# Mutating a minibinder against a galectin

The target is a tetrapod galectin sequence, possibly a single domain of a larger protein: LEGFALYHGCLLPGGLRVGMSVYIQGVANEHMKRFFVNFVVGQGPGADVAFHFNPRFDGWDKVVFNSQQDGKWGNEEKKRSMPFRKGAAFELVIMVLPEHYKVVVNGDPFYEFGHRIPVQLVTHLQVDGDLTLQSINFI

The starting design was this 82-residue minibinder: MSEDRPIFRFQFEKDKNDKNIVYISIYLIKGNKVKGKLKYRADFKGGKVKLKEVDSSANASDEELALMKEMVKSMVSLYKPR

In silico complex, binder last:
């Protein structure tokens, strides 16, 4: 699908706030290459991405973190550690803390991504890629 | 006492026989009690998702129910049946 972009995302109840957490339970697909989780500002073309979380198996195993503003990706942060196993169920927790998003995978703290876009501007969650969702909790 | 921040929980259940069918439940939880539940059958066959409410139980306000319905509609865009 040339030119296709995912512009839809799940509405976050009352927007995102410090003190909230998002719990995602799912299965990394047997042939997973990538998936991502985004916190986005609004919806539609060109919506800013406050938080991009992108595990990758296609190349060196790593997890990529970034933001996007005005259609341009910011400074990429990487961790060369893969907390997901292909074909295995997982629990992903993203905690919204005053100075960063804290990512916990399968109960183990994984990464802290500093805020670049004010948390209160985030209105939607996006999840896509090589996973099967089982549940999402907004807490 | 029930003014704790609400918890919204989604659950996704694939139909065993039709890969185009997913059941989506949303729960509103306050103070460790389920205040509302909506369940939808989402049919992704034919290029556009068709949502049918198949269960509900609610001790939630009309405003809370409206929010839960809006959240389900937006959540459908995230789920991929394949």
């Amino acid at each position: 699908l040339e030119g296709f972009a995912l512009y839809h995302g799940c509405l976050l109840p009352g927007g995102l706030r410090v003190g909230m957490s998002v719990y995602i339970q799912g299965v990394a697909n047997e042939h997973m290459k990538r998936f991502f989780v985004n916190f986005v500002v609004g919806q539609g073309p060109g919506a800013d991405v406050a938080f991009h979380f992108n595990p990758r198996f296609d190349g060196w195993d790593k997890v990529v973190f970034n933001s996007q503003q005005d259609g341009k990706w910011g400074n990429e942060e990487k961790k060369r550690s893969m907390p997901f196993r292909k074909g295995a169920a997982f629990e992903l927790v993203i905690m919204v803390l005053p100075e960063h998003y804290k990512v916990v995978v399968n109960g183990d703290p994984f990464y802290e991504f500093g805020h670049r876009i004010p948390v209160q501007l985030v209105t939607h969650l996006q999840v896509d890629g090589d996973l099967t969702l089982q549940s999402i909790n907004f807490i | 006492m029930s003014e704790d921040r609400p918890i919204f929980r989604f659950q996704f259940e694939k139909d065993k026989n039709d890969k185009n069918i997913v059941y989506i439940s949303i729960y509103l939880i306050k103070g460790n009690k389920v205040k509302g539940k909506l369940k939808y059958r989402a049919d992704f066959k034919g290029g556009k998702v068709k949502l049918k409410e198949v269960d509900s139980s609610a001790n939630a306000s009309d405003e809370e129910l409206a929010l839960m319905k809006e959240m389900v509609k937006s959540m459908v865009s995230l789920y991929k049946p394949r």

The site combined the galectin's final strand, Leu133 to Ile139, with a loop near its N terminus and the residues around Val127. The binder's first strand paired with that final strand through backbone hydrogen bonds, while its helix lay against target Cys10, Leu11 and Pro13.

All structures here were computed, and each effect came from comparing predicted interfaces rather than from measurement. Every step was built on, and judged against, the parent sequence, meaning the best design up to that point.

## Step 1: Ile7Ala, Phe12Tyr, Tyr79Met

Predicted binding was much weaker with Ile7Ala, Phe12Tyr and Tyr79Met. Ala7 still touched target Ile139, but Tyr12 lost the old ring's contact with target Ile136, and Met79 left target Leu133. A hydroxyl may suit that greasy patch poorly, though the three effects could not be separated. The starting design stayed the parent.

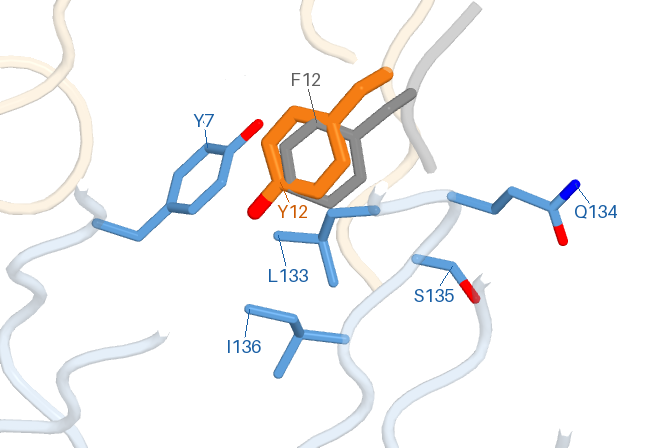
Phe12Tyr near target Leu133 to Ile136, with the old side chain gray, the new one orange and target residues blue. Dashes in these pictures mark polar contacts in a single prediction; only those that persist from model to model count as bonds in the text.

## Step 2: Phe10Glu, Met75Leu, Tyr79Leu

The predicted effect of Phe10Glu, Met75Leu and Tyr79Leu was strongly negative, and they were dropped. The binder shifted, with Glu10 keeping its backbone hydrogen bond to target Ile136 but no longer packing against it. Leu75 lost target Ile136 and Phe138, and Leu79 lost target Leu133. Burying a carboxylate among nonpolar residues was probably costly.

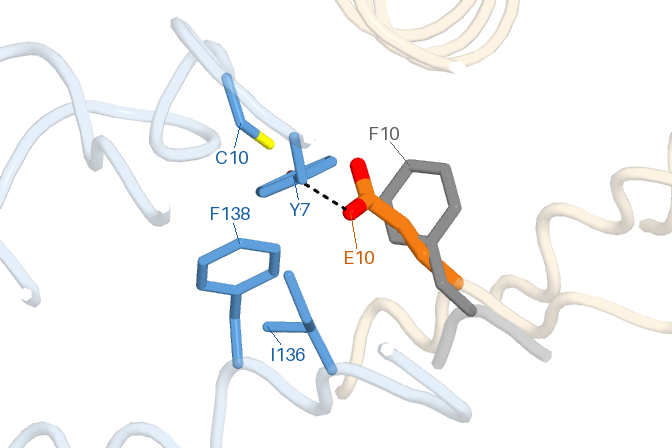
Phe10Glu with target Tyr7, Cys10, Ile136 and Phe138.

## Step 3: Phe10Tyr, Gln11Leu

Phe10Tyr with Gln11Leu was predicted to destabilize the complex greatly, so the parent stood. Both strand positions kept their contacts, position 10 with target Ile136 and Phe138 and position 11 faintly with target Gln134 and Ser135. Yet the binder moved, pulling its Phe8 and Met71 side chains off target Phe138. The added hydroxyl may have been hard to accommodate, but the contacts did not settle the cause.

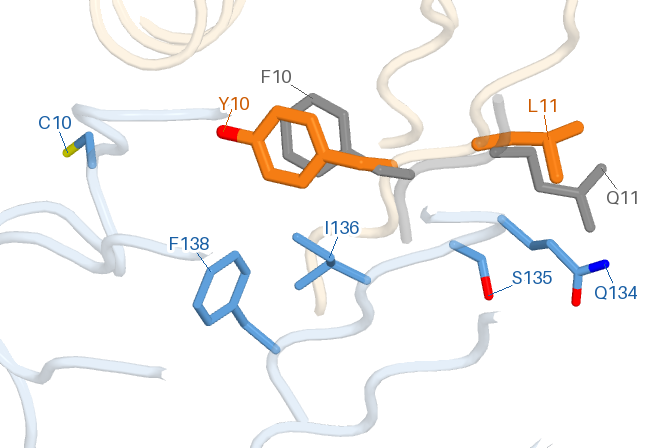
Phe10Tyr and Gln11Leu beside target Cys10, Gln134, Ser135, Ile136 and Phe138.

## Step 4: Lys14Ala, Tyr79Phe

Lys14Ala and Tyr79Phe were predicted to be beneficial, and this variant became the parent sequence. Ala14 gave up a faint contact with target Thr132, Phe79 kept the loop's contact with target Leu133, and binder Val49 gained one with target Phe4. A ring without a hydroxyl may sit more comfortably against leucine, although neither mutation was tested alone.

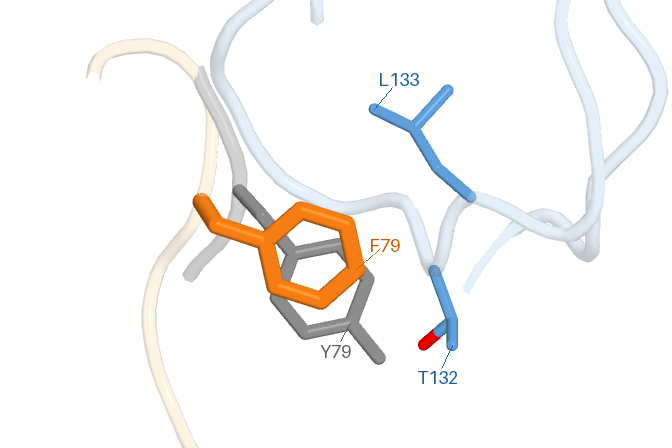
Tyr79Phe with target Thr132 and Leu133.

## Step 5: Arg5Lys, Leu78Phe

Arg5Lys and Leu78Phe made predicted binding far weaker and were discarded. Lys5 preserved the loop's hydrogen bond to the backbone of target Gly19. On the helix, Leu78 had nestled among target Gly9, Cys10, Gln126 and Val127, whereas Phe78 met target His8 in a shifted pose. The ring was probably the wrong shape for that spot.

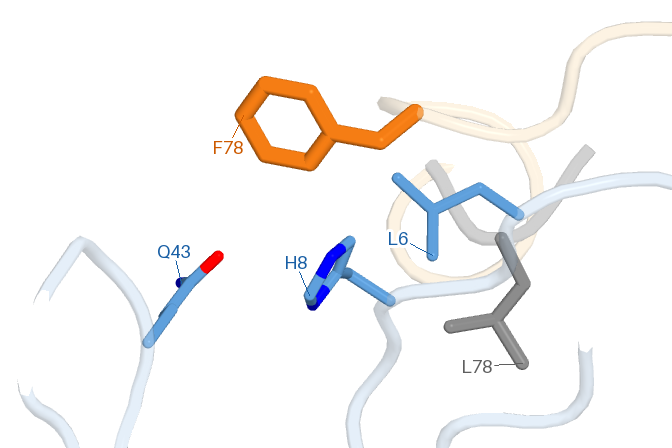
Leu78Phe with target Leu6, His8 and Gln43, the old binder superimposed on the new pose.

## Step 6: Arg9His, Phe12Leu, Lys73Leu

Together, Arg9His, Phe12Leu and Lys73Leu were predicted to be very harmful and were not kept. No reliable placement of the binder emerged, so there were no new contacts to interpret. In the parent, Arg9 had touched target Asn137, Phe12 had covered target Leu133 to Ile136, and Lys73 had rested on target Phe4.

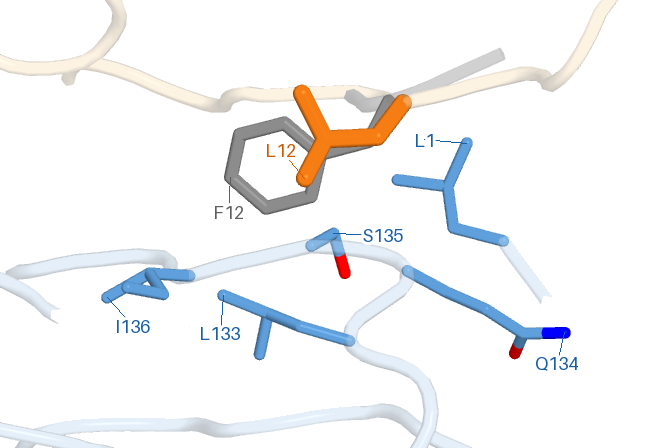
Phe12Leu with target Leu1 and Leu133 to Ile136.

## Step 7: Phe8Glu, Leu67Met, Ser74Gln

For Phe8Glu, Leu67Met and Ser74Gln, the predicted effect was severely negative, and the parent was retained. The modelled arrangement was again too uncertain to read. Glu8 put a charge where a ring had met target Pro13 and Phe138, and Gln74 enlarged a helix residue that had hydrogen bonded to the backbone of target Leu11. Either could have hurt, while Leu67 had only grazed the target.

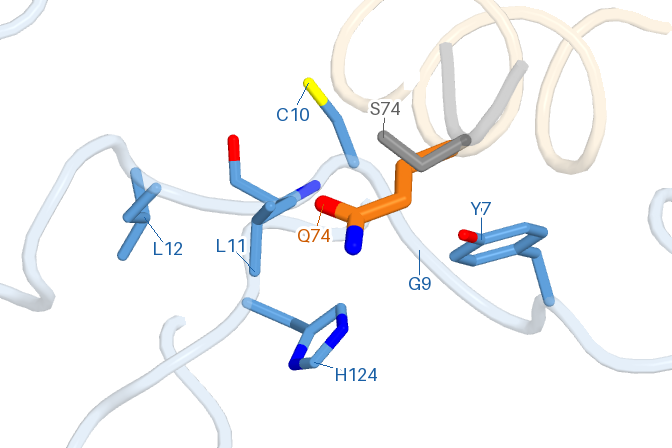
Ser74Gln near target Tyr7, Gly9 to Leu12 and His124, with the variant superimposed on the earlier design's pose.

## Step 8: Phe8Glu, Asn17Asp, Arg82Gln

Phe8Glu, Asn17Asp and Arg82Gln were predicted to be highly deleterious and were set aside. Glu8 only brushed target Phe138, and the strand slipped by two residues, with binder Phe10 now hydrogen bonding to target Phe138 instead of Ile136. This suggested that a ring at position 8 helped hold the register. Gln82 gained a hydrogen bond to the backbone of target Leu131, and loop position 17 stayed clear of the target.

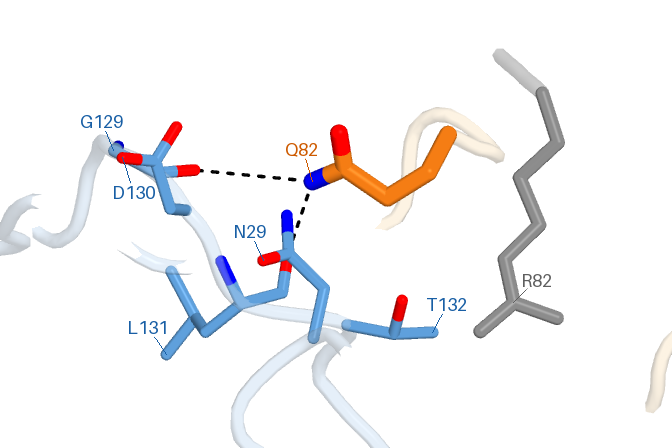
Arg82Gln with target Asn29 and Gly129 to Thr132.

## Step 9: Phe12Gln, Lys80His

With Phe12Gln and Lys80His, predicted binding fell sharply, leaving the parent in place. Gln12 kept the strand pairing and added a hydrogen bond to the backbone of target Leu133, but lost packing against target Leu133, Ser135 and Ile136. His80 gave up the salt bridge to target Asp128. The new polar contact apparently could not repay those losses.

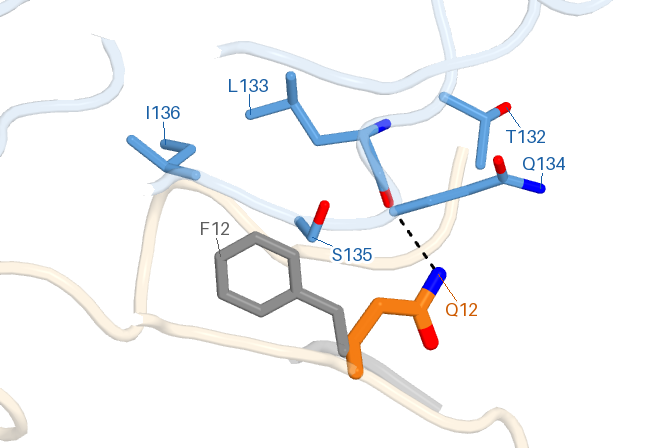
Phe12Gln beside target Thr132 to Ile136.

## Step 10: Phe8Leu, Phe12Thr, Arg82His

Phe8Leu, Phe12Thr and Arg82His were predicted to destabilize the complex severely and went no further. The binder found no dependable position. Arg82 had made no lasting contact, so the likelier cause was replacing the strand's rings at 8 and 12 with smaller side chains that could cover less of the target.

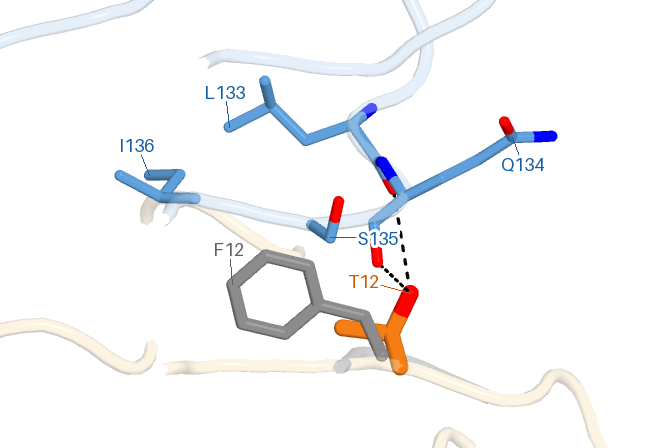
Phe12Thr with target Leu133 to Ile136.

## Step 11: Val49Ala, Ser77Gln, Lys80Leu

The predicted effect of Val49Ala, Ser77Gln and Lys80Leu was negative, so the parent remained. Ala49 lost target Phe4, and Gln77 traded a hydrogen bond to the backbone of target Gly9 for packing against target Phe4 and His8. Uncharged Leu80 could not form the salt bridge to target Asp128, a loss shared with step 9.

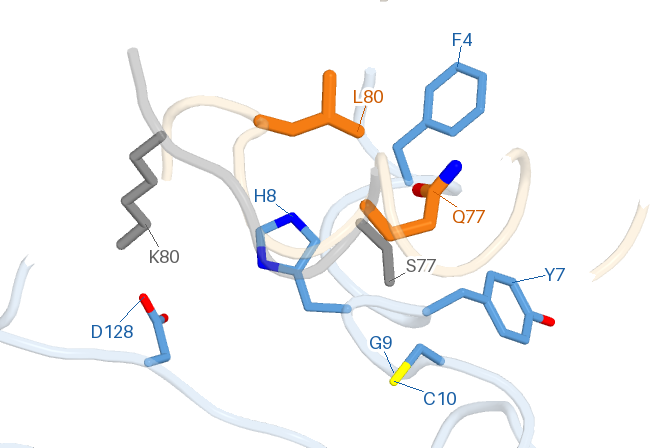
Ser77Gln and Lys80Leu with target Phe4, Tyr7 to Cys10 and Asp128.

## Step 12: Lys50Ala, Leu51Ile, Lys73Glu

Predicted binding was far weaker after Lys50Ala, Leu51Ile and Lys73Glu, and none was adopted. Lys50 had grazed target Leu1, while Leu51 and Lys73 had packed against target Phe4. The replacements made no lasting contacts, and the binder shifted, perhaps because its hold on the target's N terminus had loosened.

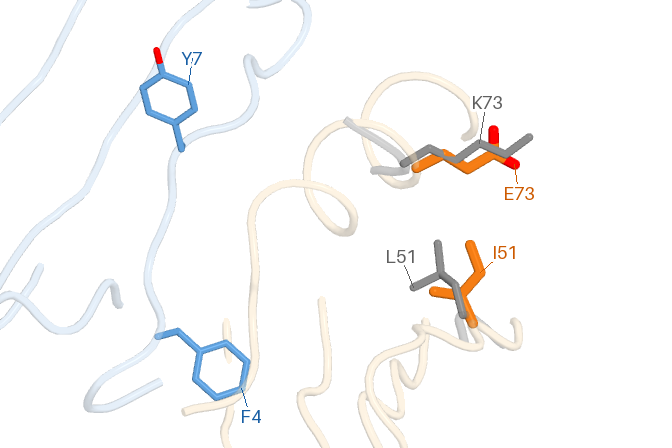
Lys73Glu and Leu51Ile with target Phe4 and Tyr7.

## Step 13: Ile7Glu, Phe8Tyr, Met75Ala

Ile7Glu, Phe8Tyr and Met75Ala were predicted to stabilize the complex, giving a new parent sequence. Glu7 still touched target Ile139, and Tyr8 kept the old ring's contacts with target Pro13 and Phe138. Ala75 surrendered methionine's packing against target Cys10, Ile136 and Phe138, while binder Phe10 reached target Cys10 and binder Met71 reached target Leu11. These exchanges did not clearly explain the gain.

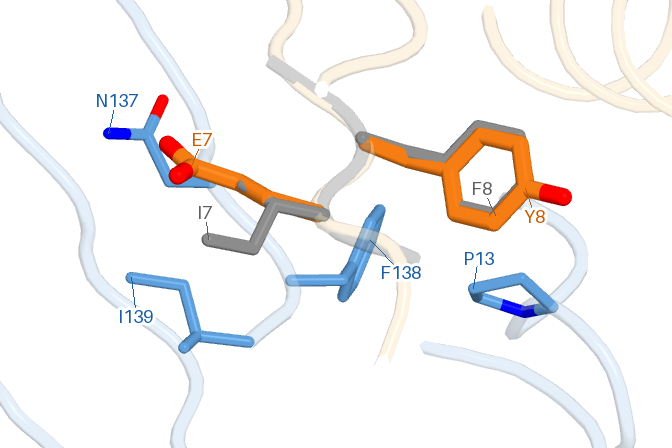
Phe8Tyr and Ile7Glu beside target Pro13, Asn137, Phe138 and Ile139.

## Step 14: Leu78Val, Pro81Ile

Leu78Val plus Pro81Ile was predicted to be very harmful and was rejected. Val78 left target Cys10, Gln126, Val127 and Leu133 for His8 as the binder moved, and Ile81 merely skimmed target Gly3 and Phe4. Smaller valine thus ended up where larger phenylalanine had, suggesting that this spot suited leucine's particular shape.

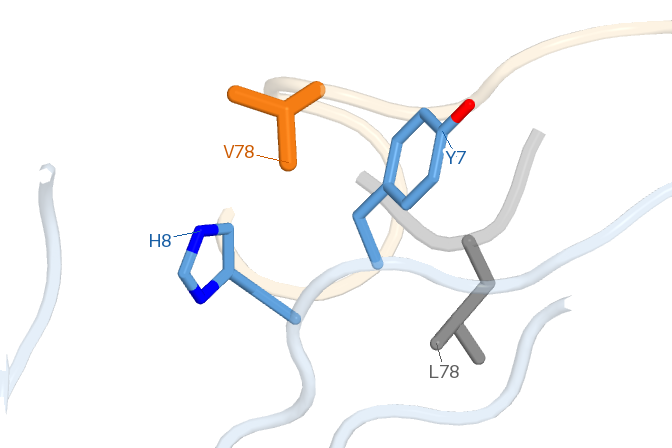
Leu78Val with target Tyr7 and His8, the old binder superimposed on the new pose.

## Step 15: Phe10His, Lys50Arg, Leu78Asn

Phe10His, Lys50Arg and Leu78Asn had a strongly negative predicted effect, and the parent was unchanged. No trustworthy complex was modelled. Lys50 had been peripheral, but His10 and Asn78 brought polar groups to positions facing target Cys10, Val127, Ile136 and Phe138, where few hydrogen bonding partners were likely available.

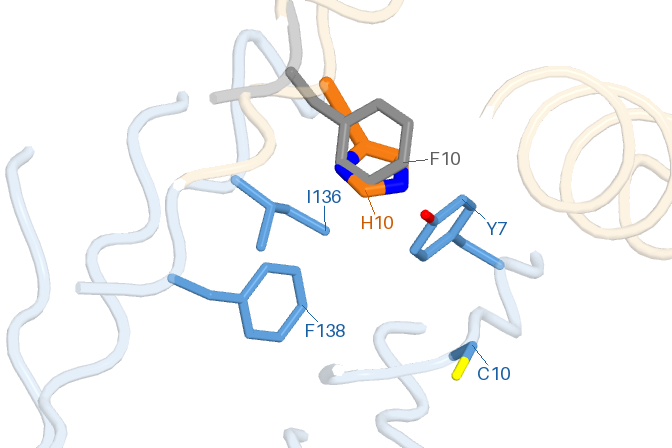
Phe10His with target Tyr7, Cys10, Ile136 and Phe138.

## Step 16: Lys48Leu, Asp55Pro, Ala75Met

Lys48Leu, Asp55Pro and Ala75Met were predicted to be strongly deleterious and were not carried forward. Positions 48 and 55 had no lasting target contact before or after, yet the pose changed, and Met75 only grazed target Leu6. Proline lacks a backbone NH and may have distorted the binder's fourth strand.

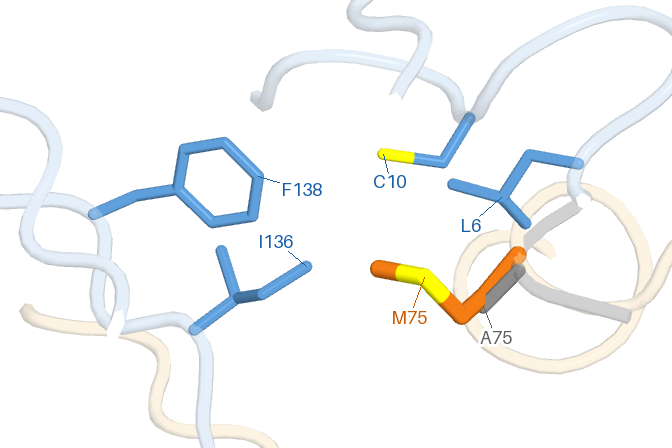
Ala75Met with target Leu6, Cys10, Ile136 and Phe138.

## Step 17: Glu7Ile, Ala75Met

Glu7Ile and Ala75Met were predicted to be roughly neutral, so the parent was kept. Ile7 touched target Ile139 as glutamate had, and Met75 regained target Cys10, Ile136 and Phe138, while binder Phe10 lost target Cys10 and binder Met71 lost target Leu11. Since this undid everything from step 13 except Phe8Tyr, the tyrosine probably supplied that gain. It also suggested that methionine alone had not caused the drop in step 16.

## The final design

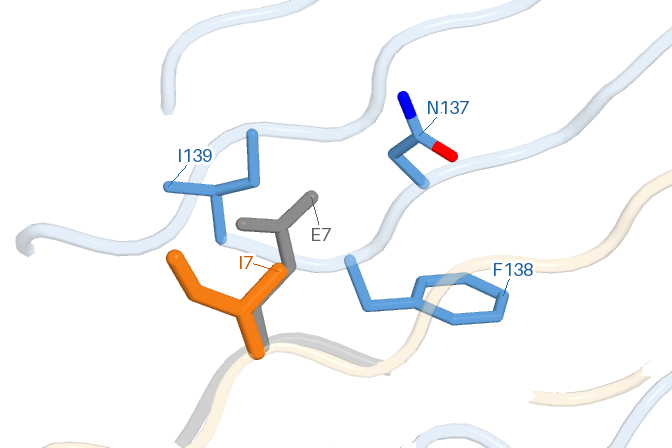
Glu7Ile beside target Asn137, Phe138 and Ile139.

The best design came from step 13 and carried Ile7Glu, Phe8Tyr, Lys14Ala, Met75Ala and Tyr79Phe. Its interface was modelled with confidence, and its predicted binding was much stronger than at the start.

Its sequence was: MSEDRPEYRFQFEADKNDKNIVYISIYLIKGNKVKGKLKYRADFKGGKVKLKEVDSSANASDEELALMKEMVKSAVSLFKPR

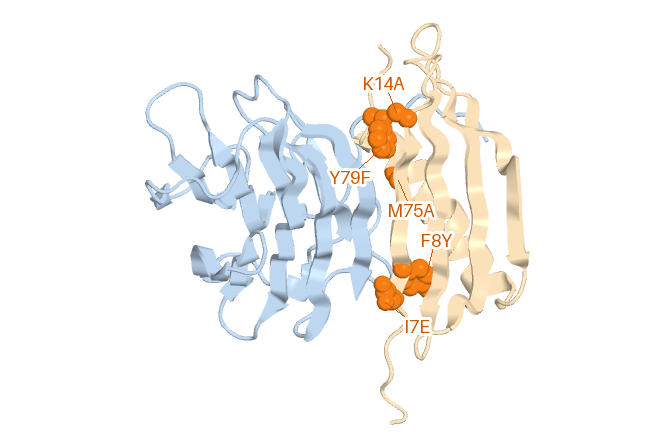
The final complex, with the target pale blue, the binder pale orange and side chains that differ from the start as orange spheres.

## What this galectin wants from a binder

The predictions favored a binder strand paired with target Gln134, Ile136 and Phe138, with aromatic rings at binder positions 8, 10 and 12. Tyrosine appeared best at 8, against target Pro13 and Phe138, and phenylalanine at 10 and 12, around target Ile136.

On the helix, they favored leucine at 78, Met71 against target Phe138, and small serines at 74 and 77 that could hydrogen bond to the target loop's backbone. Beyond it, they favored a ring at 79 and a lysine at 80 to pair with target Asp128. Binder positions 7 and 75 were more forgiving, accepting glutamate with alanine or isoleucine with methionine.

Most mutations were tested in groups, so these preferences remain inferences. The predictions argued against shrinking or charging the strand's rings, adding polar groups at 10 or 12, reshaping Leu78, removing the charge at 80 and, more tentatively, putting proline into a binder strand.